# Swapping side chains on a minibinder for a Fictibacillus cytoplasmic protein

The target is a cytoplasmic protein from Fictibacillus macauensis ZFHKF-1, or possibly one domain of it.

Target sequence: MSFEQEMNTMYQEIAEKVHEIIPVEWERFYFYDNITDDGADIYFFFNTIENPDIYIYSVDLRTKKMVPLNKYKVNYIELYFLSEKLRDIFKKHKQELWYSFTMIVERSGKFKLHYDYTNWDATDYDPSARLMLWEYKYLGAAPTDEDDKEIVEQYLKEYPHNPI

Starting binder: MEEEEEFDYETYKRFLKALRKKHEEYGIVSINILDIEPDIDDDGNPYVSYKVKAKDKDGNVGYSYFKMYDDELYLEKREDER

The predicted pose of the binder on its target:
């Protein structure tokens, strides 16, 4: 199977799995994956058709009791394995490995993908800054304090191509 | 308050902000969350425990165990691989 065929299969499997996890009618979701040899940060944000301006963090499915805890854990493990398989496909085909991956999916079936090859560990952007910049780019969440506003300004100056 | 002791996204963001405030003390440049456990101490005070694999600016990697009470972050234990 070609690299493109394997990638397209994995995108479809990830998108279908997230669709199965969301217990309500949704309009758009953002899937985030940062996976390394030592562990993973995998989550998604989704809105609802009822409240399209509000994005719900995937962990809140557990904390707001929208799904049983055991099902939430199984769903997370399955997303983790799909993400690991995607990363392994890049290794198998000798492609440059990304540090993180964002997939945006609309209910229509339209989707976008973005790979971030930046080693943020080698920069002064701490984990809080990275998450805030991701929210700013993908969710349109404006920074709320002066330190975060300064970080956005510096980031856009240093990285005008917005690699997050 | 009683049902709000569990981890959520805003709680996680407060943890990351607390790490930034403690940068000079801990020097952490990246983390991978290995475990998150909301709990209550012996005096009935709620907190969240974070087990993380952390990397500092010198590239040293180790495990850090944090407790977060409201907006106060405490490093309970650190196991370096240096």
């Amino acid at each position: 199977m070609s690299f493109e065929q394997e990638m397209n299969t994995m995108y479809q499997e990830i998108a279908e799995k997230v669709h199965e996890i969301i217990p309500v009618e949704w309009e758009r979701f953002y899937f985030y994956d940062n996976i390394t040899d030592d562990g993973a940060d995998i989550y998604f944000f989704f809105n609802t058709i009822e409240n399209p301006d509000i994005y719900i963090y995937s962990v809140d499915l557990r904390t707001k009791k929208m799904v049983p805890l055991n099902k939430y854990k199984v769903n997370y493990i399955e997303l983790y394995f799909l993400s690991e398989k995607l990363r392994d496909i890049f290794k198998k085909h000798k492609q440059e490995l990304w540090y993180s991956f964002t997939m945006i999916v609309e209910r229509s079936g339209k989707f976008k993908l973005h790979y971030d090859y930046t080693n943020w560990d080698a920069t002064d952007y701490d984990p809080s800054a990275r998450l805030m910049l991701w929210e700013y780019k993908y969710l349109g969440a404006a920074p709320t304090d002066e330190d975060d506003k300064e970080i956005v300004e510096q980031y856009l100056k240093e990285y005008p191509h917005n690699p997050i | 308050m009683e049902e709000e002791e569990e981890f959520d996204y805003e709680t996680y963001k407060r943890f990351l902000k607390a790490l930034r405030k403690k940068h000079e003390e801990y020097g952490i440049v990246s983390i991978n969350i290995l475990d998150i456990e909301p709990d209550i101490d012996d005096d009935g005070n709620p907190y969240v425990s974070y087990k993380v694999k952390a990397k500092d600016k010198d590239g040293n990697v180790g495990y850090s165990y944090f407790k977060m009470y409201d907006d106060e972050l405490y490093l309970e234990k650190r196991e370096d691989e240096r």

All structures and binding outcomes described here were computed by a prediction model, not measured.

## Round 1: K17->H

Swapping K17->H in the binder's helix came out far behind the starting design, the first template, in the prediction. K17 had formed salt bridges with the target's D145 and D148, whereas the variant could not be placed reliably. Histidine is shorter and mostly uncharged at neutral pH, so it probably could not serve this acidic pair.

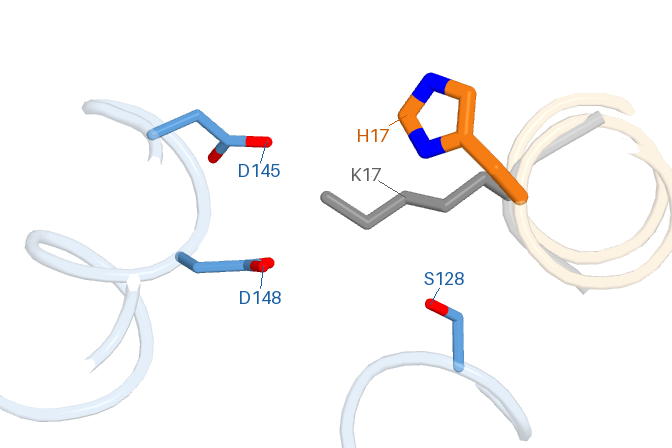
K17->H is overlaid on the template's pose near target S128, D145 and D148, with the old side chain gray, the new one orange and target residues blue. Each close-up shows one of several predicted models, with close polar atoms joined by dashes; a bond that most other predictions lack is treated as absent in the text.

## Round 2: R20->N and K57->R

Together, R20->N in the helix and K57->R in a loop made a much poorer predicted binder, with no dependable pose. The binder's R20 had paired with target D126 and D148 and hydrogen-bonded to S128, while its K57 had no lasting contact. Losing arginine's charge and reach is the likelier cause, although the swaps were not separated.

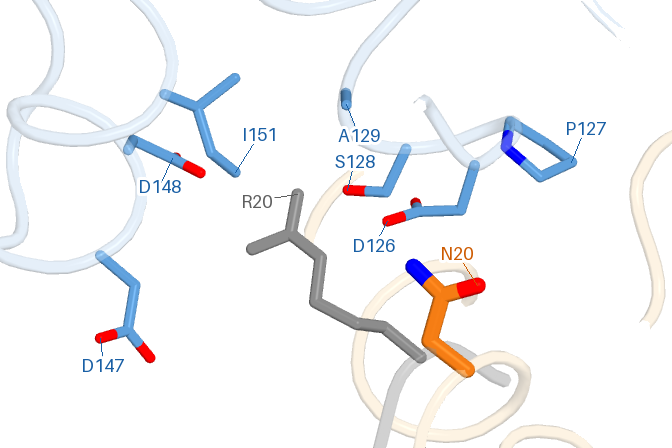
R20->N is overlaid on the template's pose among target residues including D126, S128 and D148.

## Round 3: Y9->I

The helix swap Y9->I was strongly disfavored by the calculation. Y9 had nestled against the target's F45, Y57, L131 and E135, also hydrogen-bonding to E135. With isoleucine, the model found no convincing arrangement. A greasy side chain alone seems insufficient here: isoleucine has neither a broad ring nor a hydrogen-bond donor.

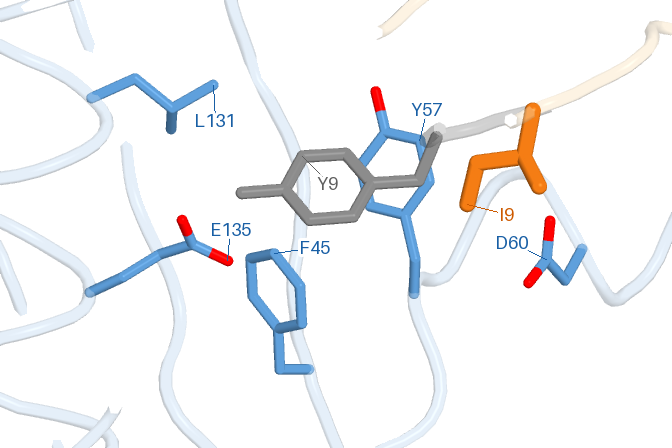
Y9->I is overlaid on the template's pose beside target F45, Y57, L131 and E135.

## Round 4: F7->I, K13->Q, L16->G and R20->E

F7->I, in the loop before the helix, joined K13->Q, L16->G and R20->E within it, and the set was inferior by the score. The binder took a different pose. F7's contact with target V59 vanished, as did K13's salt bridge to E135 and L16's fit against P127, S128 and L131. Q13 and G16 merely grazed the target's S2 and E4, and E20 held nothing. Glutamate would be expected to repel R20's acidic partners, but no single swap can be blamed.

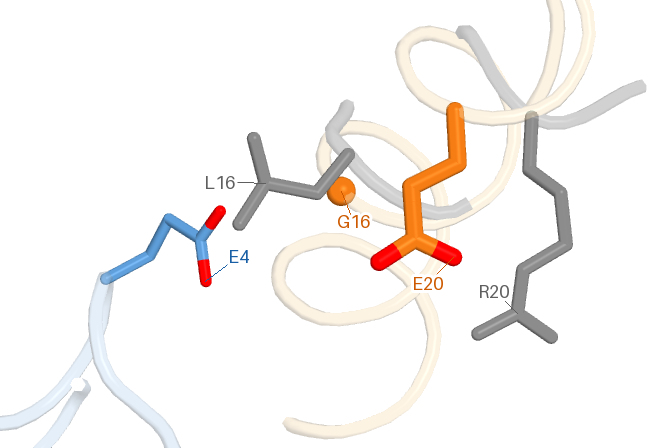
R20->E and L16->G are shown near target E4, with the old binder laid onto the new pose.

## Round 5: T11->S, L16->F, V29->T and G62->A

The combination of T11->S and L16->F in the helix, V29->T in the first strand and G62->A in the third was expected to reduce affinity sharply. No trustworthy pose emerged. The binder's T11 and G62 had made no stable contacts, and V29 had bonded to target R130 through its backbone. Phenylalanine may have crowded L16's spot against P127, S128 and L131, though that was not isolated.

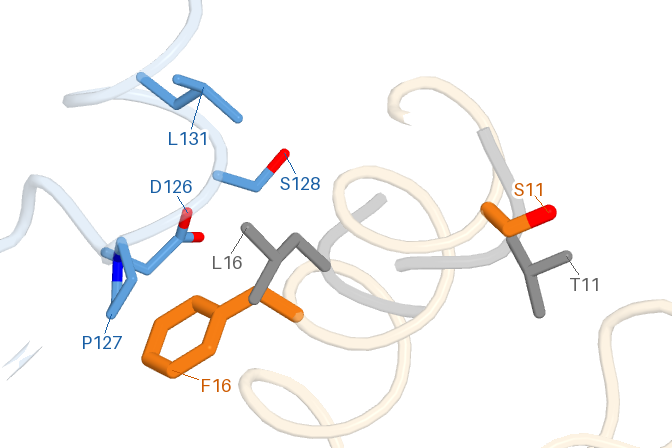
L16->F and T11->S are shown with target D126, P127, S128 and L131.

## Round 6: E3->L and V29->I

With E3->L in the opening loop and V29->I in the first strand, the design came out ahead in the prediction and became the template. I29 kept the backbone hydrogen bond to target R130 and additionally rested against D121, plausibly thanks to its extra carbon. Position 3 stayed off the target before and after, so the contacts point to I29, but an indirect contribution from L3 remains possible.

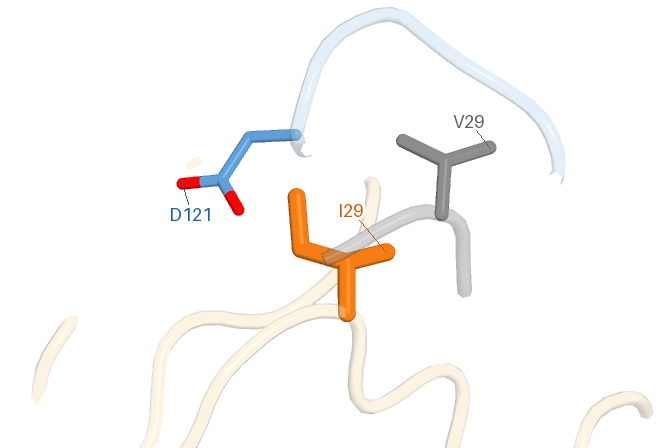
V29->I is shown next to target D121.

## Round 7: Y9->K, K17->L, D35->E and I36->K

Y9->K and K17->L in the helix, plus D35->E and I36->K in the first strand, proved far inferior by the score. In the template, D35 had a salt bridge to target R62, and I36 lay against V59 and T63. The variant had no reliable placement. Losing Y9's ring and K17's charge echoed rounds 3 and 1, so the strand swaps cannot be judged from this result.

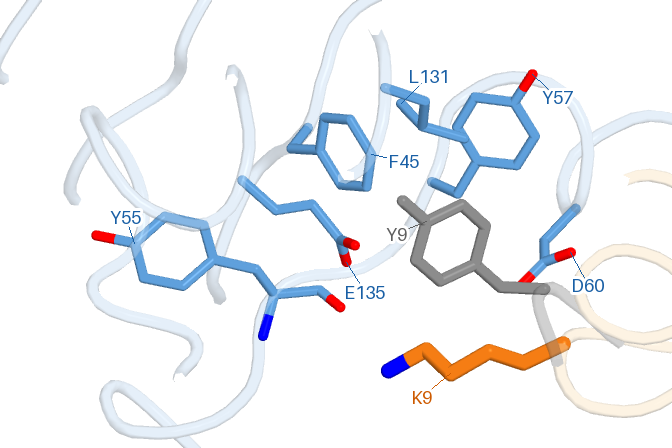
Y9->K is overlaid on the template's pose among target residues including F45, Y57, L131 and E135.

## Round 8: Y12->V and K55->R

The calculation heavily disfavored Y12->V in the helix paired with K55->R in the second strand, and the pose became uncertain. Y12 had covered target Y57 and L131, and K55 had formed salt bridges with D38 and D121. Arginine preserves the charge while valine gives up much surface, making Y12->V the more natural suspect, though an unproven one.

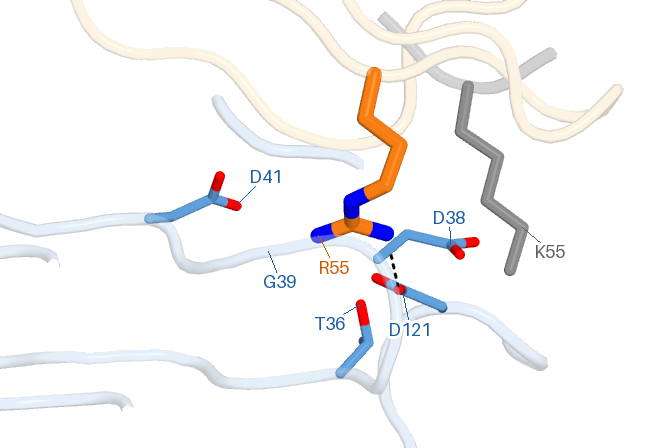
K55->R is shown with nearby target residues including D38, D41 and D121.

## Round 9: D8->A

D8->A, at the start of the helix, gave a far poorer predicted binder. D8 had only brushed target D60 and K64, and A8 made no lasting contact. The pose shifted: Y9 left target F45 and Y57 and F7 left T63, while the binder's L3 found V24 and I56 and its E4 hydrogen-bonded to N51. Dislodging Y9 may account for the drop, but D8's faint contacts do not explain the movement.

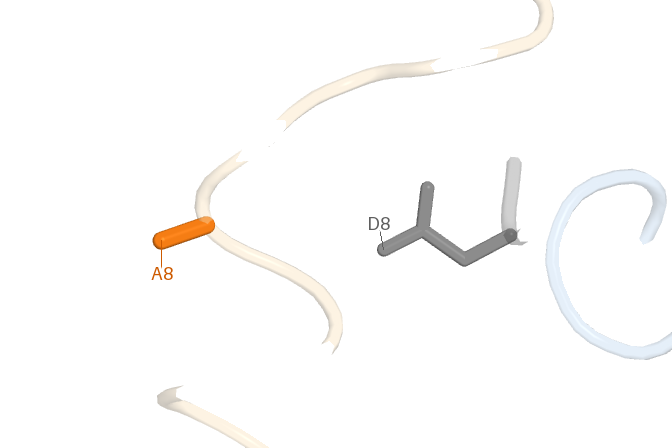
D8->A is shown with the old binder laid onto the new pose and no target residue close enough to draw.

## Round 10: F7->I

Tried alone, the loop swap F7->I fell behind the template in the prediction. F7 had leaned on target V59 and T63, which isoleucine scarcely reached. As the pose shifted, the binder's E6 met V59 and R62, and Y9 gained a backbone bond to D60. However, L16 lost target L131, N32 lost A40 and D35 lost its salt bridge to R62. The cost may have come from this wider slippage.

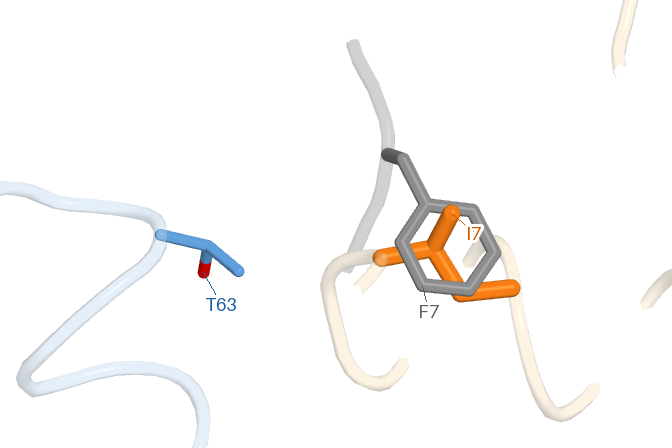
F7->I is shown near target T63, with the old binder laid onto the new pose.

## Round 11: K13->Y and I31->K

A large reduction in affinity was predicted for K13->Y in the helix with I31->K in the first strand. The binder settled differently. Where K13 had paired with target E135, Y13 lay against E4 and Q5, and position 31 traded a glancing contact with D41 for one with E96. Round 4 also removed K13's charge and also changed the pose, hinting that this salt bridge helps orient the helix, though both rounds included other swaps.

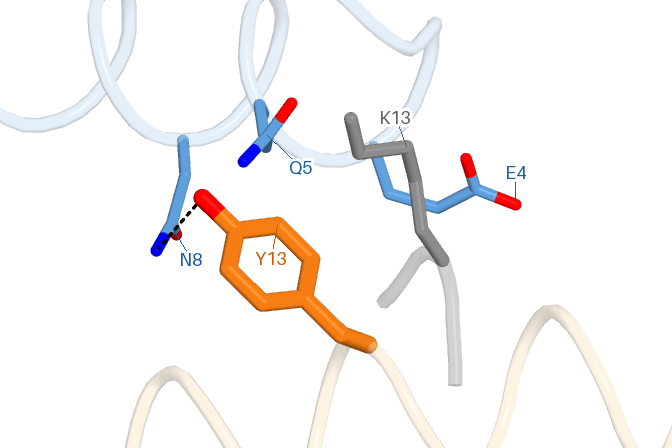
K13->Y is shown near target E4, Q5 and N8, with the old binder laid onto the new pose.

## Round 12: L16->M

L16->M in the helix was markedly inferior by the score. Leucine had fitted against target P127, S128 and L131, but methionine yielded no credible pose. Both are hydrophobic and similar in size, which suggests that leucine's compact, branched shape matters. The contacts do not explain why the penalty was so large.

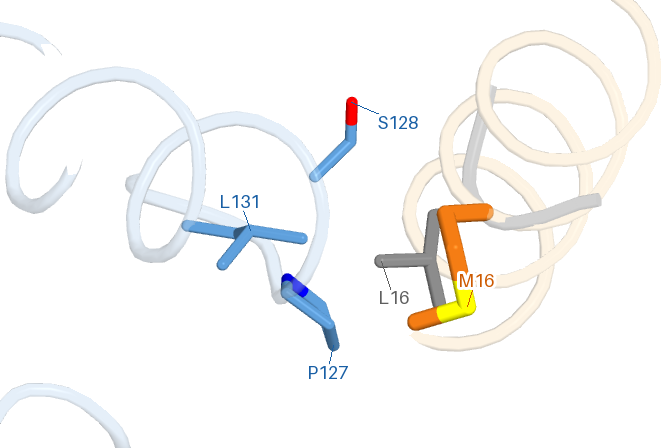
L16->M is overlaid on the template's pose beside target P127, S128 and L131.

## Round 13: F7->N, I33->L, K53->R and E79->I

F7->N in the loop, with I33->L, K53->R and E79->I in the first, second and fourth strands, made a better predicted binder and the next template. N7 gave up target V59 and T63 and just skimmed D60 and K64, so a ring at position 7 was not essential. L33 came lightly against D41, Y57 and V59, where I33 had no steady partner. R53 turned a faint contact with D38 into a hydrogen bond to its backbone, and position 79 remained uninvolved.

Elsewhere, the binder's D8 gained a backbone bond to target D60 and a hydrogen bond to T63, although its negative charge now sat near D60's. R20 lost its bond to S128, and K55 its bridge to D121. The credit belongs to the four swaps jointly.

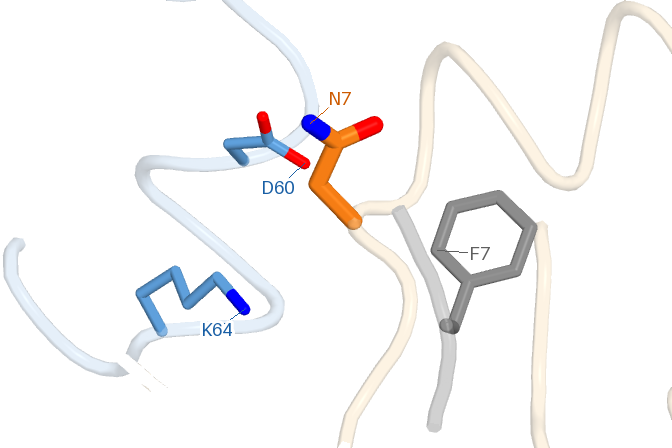
F7->N is shown near target D60 and K64, with the old binder laid onto the new pose.

## Round 14: Y9->W, L16->G, L33->F and D35->G

Y9->W and L16->G in the helix, with L33->F and D35->G in the first strand, finished well behind in the prediction, by a large margin. W9 retained tyrosine's contacts, including the E135 hydrogen bond, and added target Y43. D8 also reached Y57, and K55 regained D121. Yet G16 kept only a trace of contact with S128, F33 lost the light contacts of L33, and G35 lost the R62 salt bridge. These losses probably outweighed the gains, and glycine can also destabilize helices and strands. Tryptophan's own effect remained unresolved.

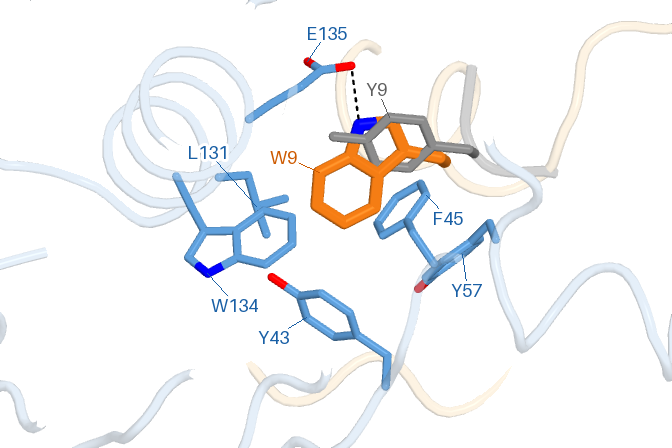
Y9->W is shown among target Y43, F45, Y57, L131, W134 and E135.

## Round 15: D8->A

On the current template, the helix swap D8->A was favored by the calculation and carried forward. Alanine gave up the hydrogen bond to target T63 but kept the backbone bond to D60, and tucked against Y57, V59, D60 and T63. The binder's L34 also gained contact with Y76.

This same swap had fared badly in round 9, when position 8 was hardly engaged. Since round 13, D8 had been held close to D60, so removing its charge probably relieved repulsion. A swap's value can depend on the residues around it.

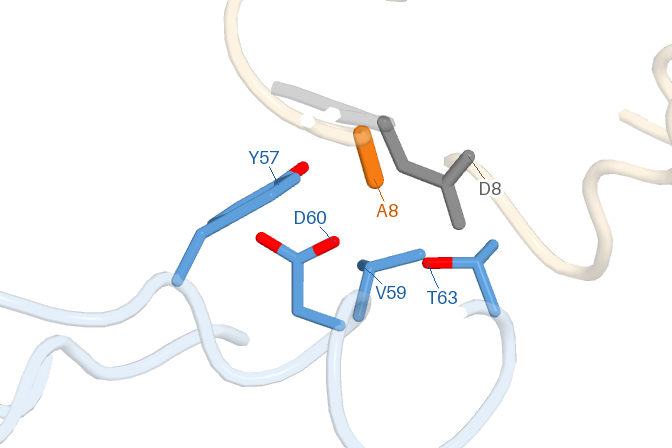
D8->A is shown against target Y57, V59, D60 and T63.

## Round 16: L34->G

L34->G in the first strand was expected to reduce affinity, and the template stayed. Glycine lost leucine's contact with target Y76, while A8 slipped off D60 and I31 off P127. R20 recovered its bond to S128 and I36 gained a backbone bond to R62, but these apparently did not compensate for the missing hydrophobic surface and a possibly looser strand.

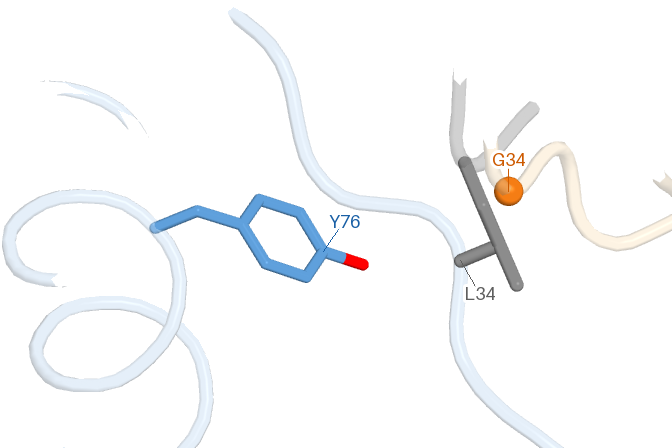
L34->G is shown beside target Y76.

## What the target wants from a binder

The best design came from round 15, carrying E3->L, F7->N, D8->A, V29->I, I33->L, K53->R and E79->I. It was a far better predicted binder than the start, with a confidently modelled interface.

Final binder: MELEEENAYETYKRFLKALRKKHEEYGIISINLLDIEPDIDDDGNPYVSYKVRAKDKDGNVGYSYFKMYDDELYLEKRIDER

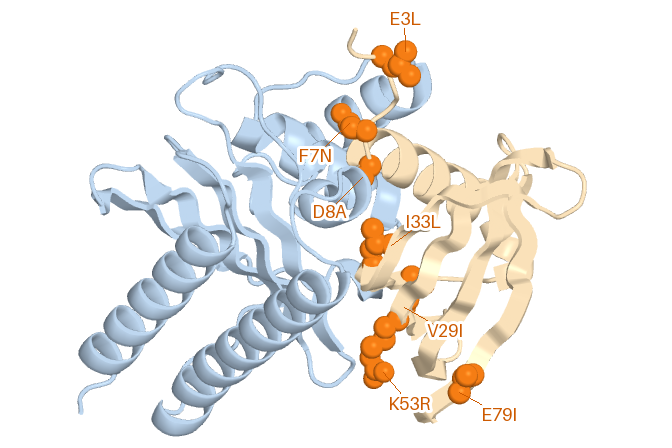
The whole final complex is shown with the target pale blue, the binder pale orange and side chains that differ from the start as orange spheres.

The predictions favor a helix that combines close packing with positive charge. The binder's Y9 supplies a ring and a hydrogen-bond donor to target F45, Y57, L131 and E135, while Y12 and L16 also cover L131. K13 pairs with target E135, K17 with D145 and D148, and R20 with D126. Single swaps support Y9, L16 and K17 most directly. At position 8, small, uncharged alanine was preferred once that position sat against target D60.

Along the first strand, the favored design sets hydrophobic I29, I31, L33 and L34 against target D121, P127, V59 and Y76, respectively, with L34 the best tested. Polar contacts complete this side: I29's backbone bonds to target R130, N32 to the backbone of A40, acidic D35 and E37 to R62, and basic R53 and K55 to D38, which the binder's V61 also contacts.

The calculations argue against removing the helix's positive charges, dropping the ring at position 9, replacing L16 even with methionine, or cutting interface side chains down to glycine. They also suggest keeping acidic side chains away from the target's D60.